Substitutions in a minibinder against type III pantothenate kinase

The target was type III pantothenate kinase from Cereibacter sphaeroides.

Target sequence: MLLAIDCGNTNTVFSIWDGTQFLATWRIATDHKRTADEYHVWLSTLLSLTRIEARITEAVISSTVPRVVFNLRVLCNRYYDCRPLVVGKPECRLPVAPRVDQGTTVGPDRLVNTVAGYHLHGGNLIVVDFGTATTFDVVDADGAYIGGVIAPGVNLSLEALHMAAAALPHVDVTKPPHAIGTNTVACIQSGVYWGYIGLVEGIVRQIRLERHAPMKVIATGGLAPLFDQGFDLFDKVEDDLTMQGLVLIHQYNKELE

Starting binder sequence: MLTVKFKNKSGDEFTIEAPDEEEVAEIVEIAERVRAGESIKNVEEFTEEELDAAFDLAWFLDR

A model of the two together, with the target as the first chain:
């Protein structure tokens, strides 16, 4: 079986792929100090609890936290007798070619999402990811990664507001019943909800103007369904986009062997 | 920049490149700790390049 690992700044996500479908997905807080043995105990317990008896024999890793990769590679070597494919390393070939300024490094998570997005939807495409940051990644009609936009994440914006005005309460991201809030909580909820709809619409509009082309917009990330309520903001919300991209990258590299 | 060659039990060769002898020694130490079954908890004390080289060396030497 293939172990797909998406290590973000906040959460590390582990999925088991059997060659045709994902059998399980688990999340743990990202911690660069977590050892290979700790990962093994955790994964072994979860595999046992879900009664998945298949052996892990291959792995693929994408990480925005480089130092976590070492112990994930040790995990795979020590317990699964395999050398994981790591997105962003020279041995990992990508089916998407970046067309960015010389010396620019695109985050591996952004490239993984564009691989999956292009595979599922084709180009001209905008991939919106509601993660730690809110990112927009642009794929042209030929499948080239031509650049993107990085905006603050929804939760980061809420934290920044609380830090700047400590008297303001902590607020969950929800759709308010009215645009005009009549109490502090409602004001914050409205500003975040409608503000991020406007942020997405504004950025997509500018990208479409610059491209002079129709563009599909797909969204991913845990908050994407919240912003897909009754608006034509996204053509599709893809829940497992990153994990699908990792499987596709692994398959692509296996076919090059 | 130093180029250092290693040989495994099968007679294969592996090469690492490092700025100096001190970094080569650090890479070798990390690799041997991994091969001995030790957990590396202080990963933040090493560069990404050192950790990559150490893992590759450990994998190679166990072949």

All structures and effects described here came from computational prediction, and none was confirmed by experiment.

The first design carried V43L in a binder loop, a substitution predicted to be neutral. Valine had rested against target H32, whereas leucine lay against target R67 and F70 and kept the backbone hydrogen bond to R67. Nearby, binder I40 lost its backbone hydrogen bond to target N71, and binder K41 left target T35. Gains and losses may have cancelled, and the starting design was retained.

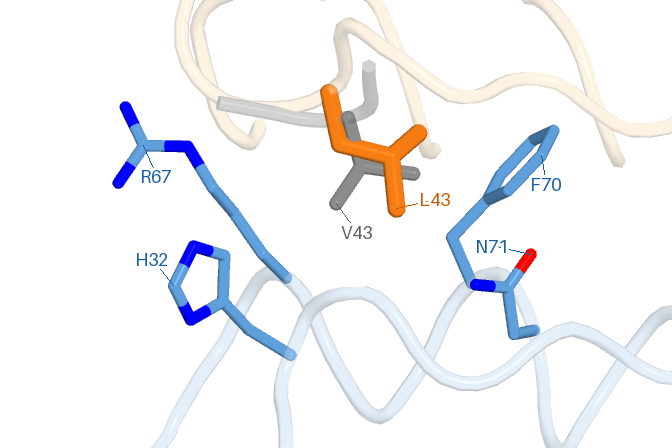
Close-up of V43L, with the old side chain in gray, the new one in orange, and target H32, R67, F70 and N71 in blue. Throughout, dashed lines are the polar contacts of just the one model drawn; the text counts only contacts that most of the models share.

F55W, in the binder's second helix, was expected to leave binding essentially unchanged. Like phenylalanine, tryptophan lay across target F70, R73, V74 and N77, while binder D56 lost its salt bridge to target R73. The larger ring apparently fitted without reaching anything new, and it was not kept.

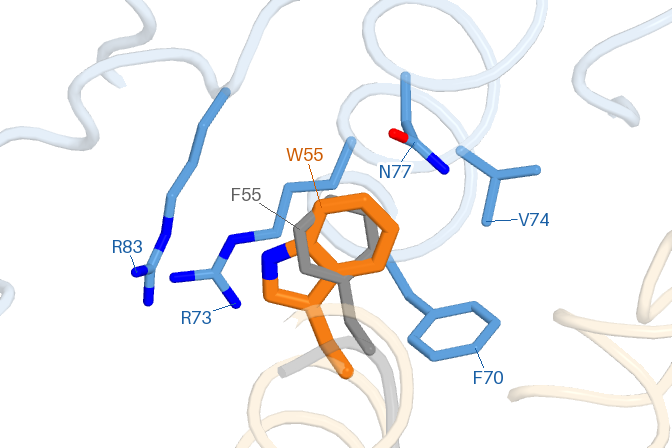
F55W is shown with target F70, R73, V74, N77 and R83.

The loop substitution F46Y was predicted to boost binding. Either residue formed a backbone hydrogen bond to target R67, and binder V43 lost its own backbone bond to that arginine, so the contacts did not explain the gain. This became the best design so far.

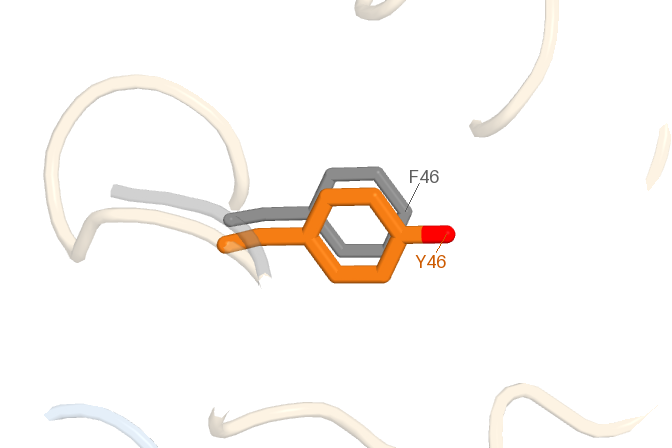
F46Y is shown with no target residue close enough to be drawn.

Added to that design, L51N in the second helix was predicted to be strongly deleterious. Leucine had nestled against target R67 and F70, but with asparagine the binder could not be placed reliably on the target. A polar amide was probably a poor replacement for a hydrophobic side chain beside the F70 ring. Leucine stayed.

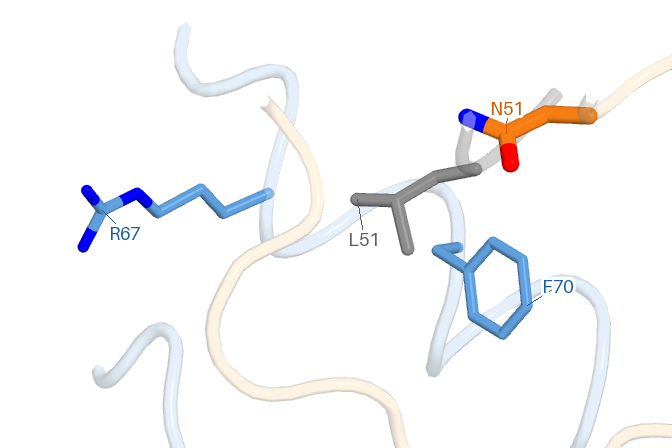
L51N is shown with target R67 and F70.

A design with S39N in the loop was expected to be a much stronger binder. Serine had touched target T35 and hydrogen-bonded to target D37. Asparagine preserved these interactions and added a hydrogen bond to target R78, while binder V43 gained contact with target F70. An amide can both donate and accept hydrogen bonds, which plausibly suited a site between an acidic and a basic residue. S39N was carried forward with F46Y.

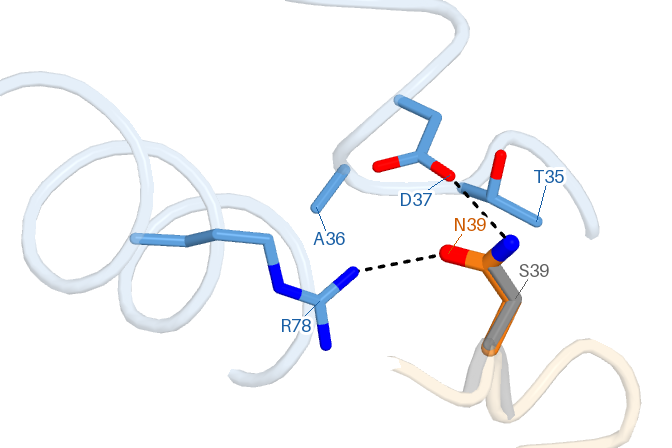
S39N is shown with target T35, A36, D37 and R78.

At the neighboring loop position, E38W was predicted to diminish binding relative to the best design so far. Glutamate and tryptophan each made only a backbone hydrogen bond to target R78, leaving the decline unexplained by the contacts. The substitution was dropped.

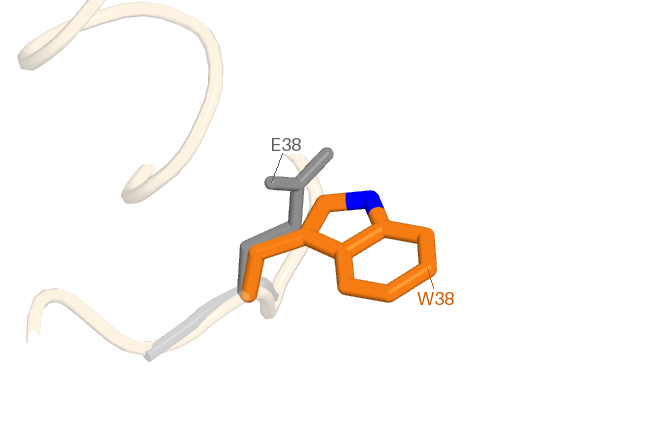
E38W is shown with no target residue near enough to appear.

D52T, in the second helix, was predicted to be deleterious. Aspartate had formed salt bridges with target R73 and K89, whereas threonine offered just a hydrogen bond to R73. Binder V43 also parted from target F70, and binder D56 from target R73. A neutral hydroxyl seemed unable to replace a negative charge in this basic patch, and aspartate was retained.

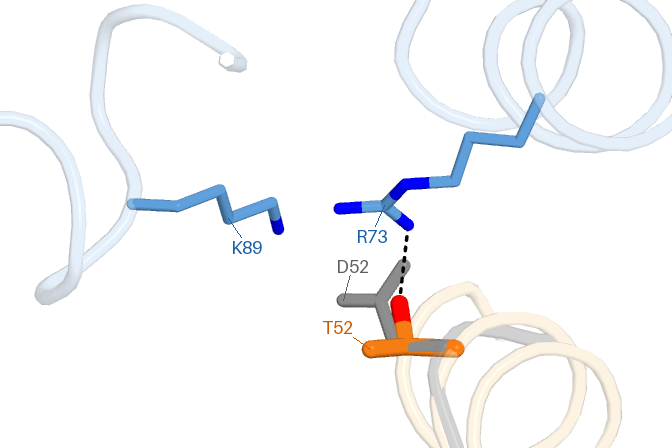
D52T is shown with target R73 and K89.

One helical turn along, D56V gave what was expected to be a weaker binder. Aspartate had paired with the positive charges of target R73 and R83, while valine merely leaned against R83. The lost electrostatic attraction was the likely cause, and the design was set aside.

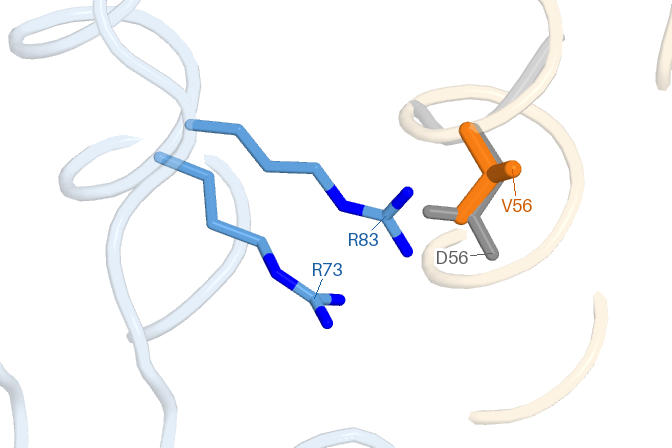
D56V is shown with target R73 and R83.

Back in the loop, I40K was predicted to diminish binding sharply. Isoleucine had sat against target F70 and made a backbone hydrogen bond to target N71. With lysine, no trustworthy bound arrangement emerged. Putting a charge against the aromatic ring may have disrupted a hydrophobic anchor, and isoleucine remained.

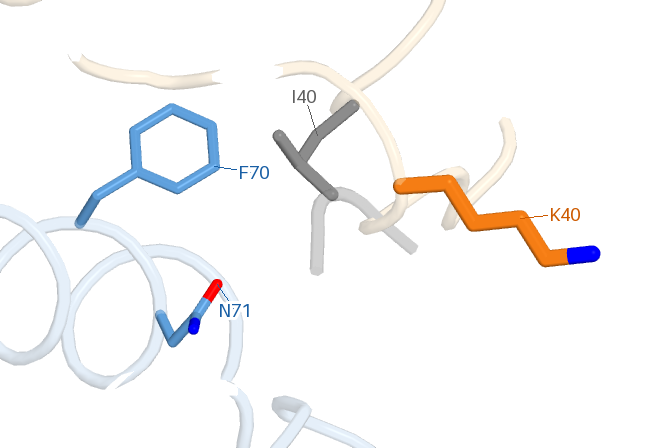
I40K is shown with target F70 and N71.

The next design carried N39E in the same loop and was expected to be a far weaker binder. Glutamate still touched target T35, replaced the hydrogen bond to target R78 with a salt bridge, and hydrogen-bonded to the backbone of target A36 and D37. However, it also brought a negative charge close to that of D37. Binder V43 lost contact with target F70, as did binder L51 with target R67. Repulsion, which neither serine nor asparagine would have suffered, probably outweighed the new bonds. Asparagine was kept.

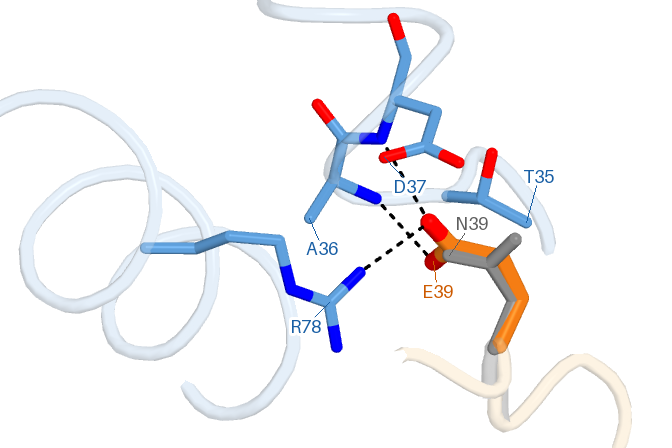
N39E is shown with target T35, A36, D37 and R78.

W59N, late in the second helix, was predicted to be deleterious. Tryptophan had spread over target N77 and R83, whereas asparagine made only a hydrogen bond to N77. That bond apparently did not repay the loss of the broad ring surface, and the substitution was discarded.

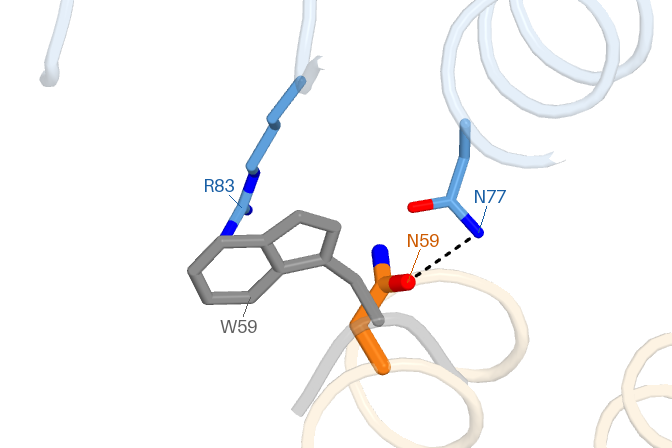
W59N is shown with target N77 and R83.

In the binder's second strand, T15E was predicted to be neutral. Neither threonine nor glutamate made lasting contact with the target, which probably explained why the added charge mattered little. The best design so far stood unchanged.

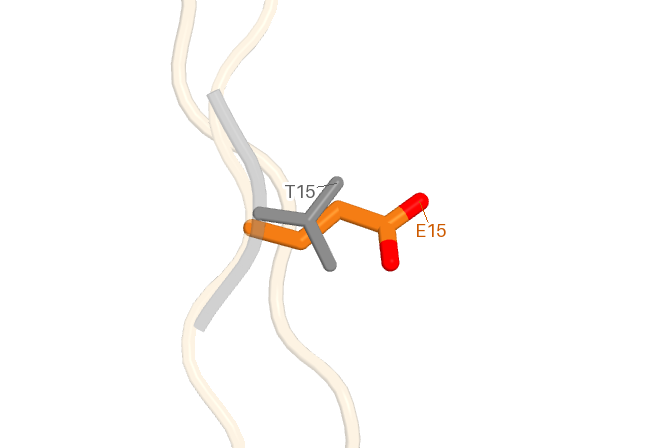
T15E is shown with no target residue close enough to be included.

Shortening an acidic side chain in the second helix with E48D was predicted to diminish binding. Glutamate had lain against target P66 and formed a salt bridge with target K89, but aspartate paired with target R67 instead. Binder V43 exchanged its packing against target R67 and F70 for a backbone hydrogen bond to R67, and binder E44 lost a hydrogen bond to target H32. Since the charge was unchanged, reach seemed to matter, and glutamate stayed.

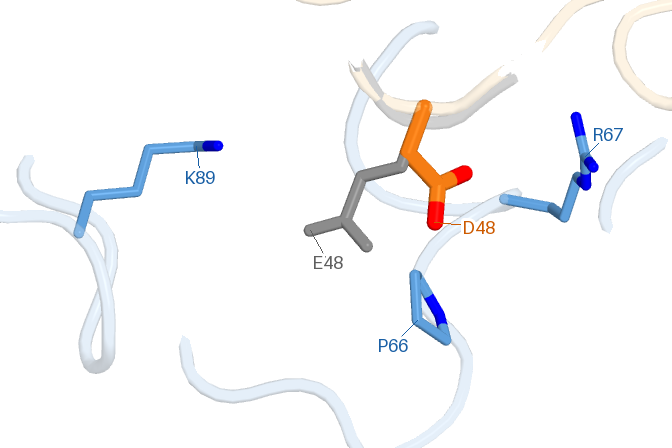
E48D is shown with target P66, R67 and K89.

With W59E in the second helix, the design was expected to be a weaker binder. Glutamate stayed against target R83 and formed a salt bridge with it, but gave up the tryptophan's contact with target N77. Binder N39 also lost its hydrogen bond to target R78. As with W59N, a polar interaction seemed worth less than the large ring, which was retained.

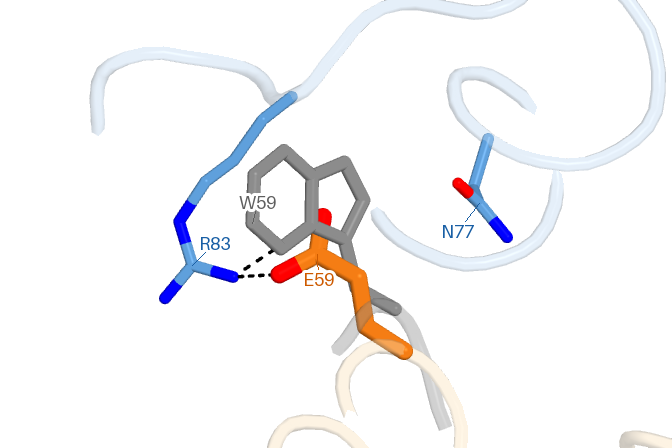
W59E is shown with target N77 and R83.

A58I, in the same helix, was predicted to be beneficial. Alanine had made no persistent contact, whereas isoleucine reached target F70. Binder W59 gained contact with target D81, and binder D62 and R63 hydrogen-bonded to target N77, although binder V43 left target F70 and binder D56 lost its salt bridge to target R73. The larger side chain probably extended the hydrophobic cluster around F70 and helped seat the end of the helix. The substitution was kept.

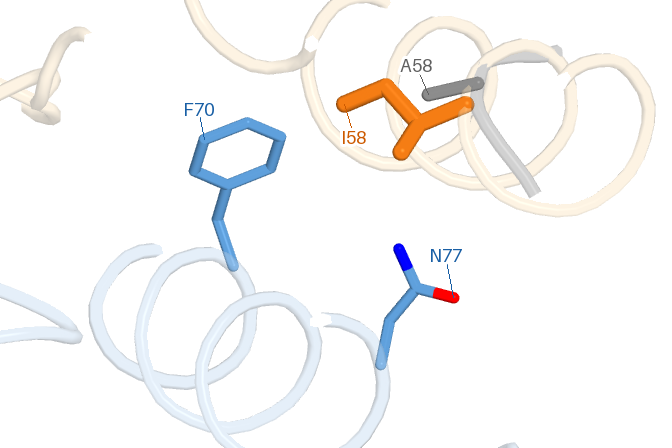
A58I is shown with target F70 and N77.

The best design overall combined S39N, F46Y and A58I. Its interface was modelled with confidence, and it was expected to be a much stronger binder than the starting design.

Final binder sequence: MLTVKFKNKSGDEFTIEAPDEEEVAEIVEIAERVRAGENIKNVEEYTEEELDAAFDLIWFLDR

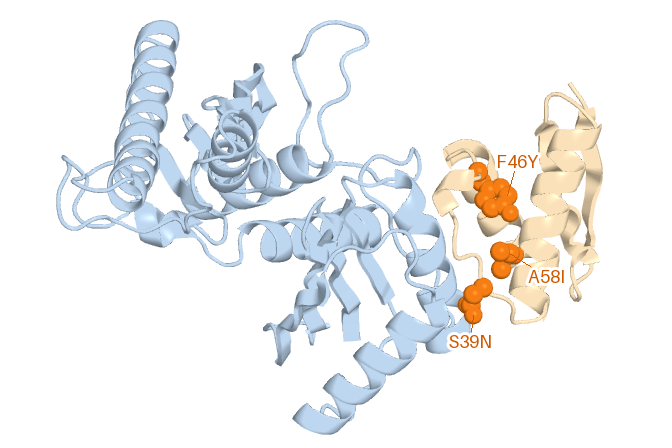
The whole final complex is shown with the target in pale blue, the binder in pale orange, and the side chains that differ from the start as orange spheres.

Taken together, the predictions favored a hydrophobic cluster around target F70, supplied by binder I30, V34, I40, L51, F55 and I58. Beside it, they favored acidic residues at binder positions 48, 52 and 56, facing target K89, R73 and R83, with the longer glutamate at 48. Binder position 39 did best with a neutral amide bridging target D37 and R78, and position 59 with a broad aromatic ring over target N77 and R83. Tyrosine was preferred to phenylalanine at binder position 46, and glutamate to tryptophan at 38, for reasons the contacts did not reveal.

The predictions argued against removing the binder's acidic charges at 52 and 56, shortening E48, or trading the W59 ring for a smaller polar group. Most strongly, they disfavored a charged or polar replacement for binder I40 or L51 against target F70, and a negative charge at binder position 39 beside target D37.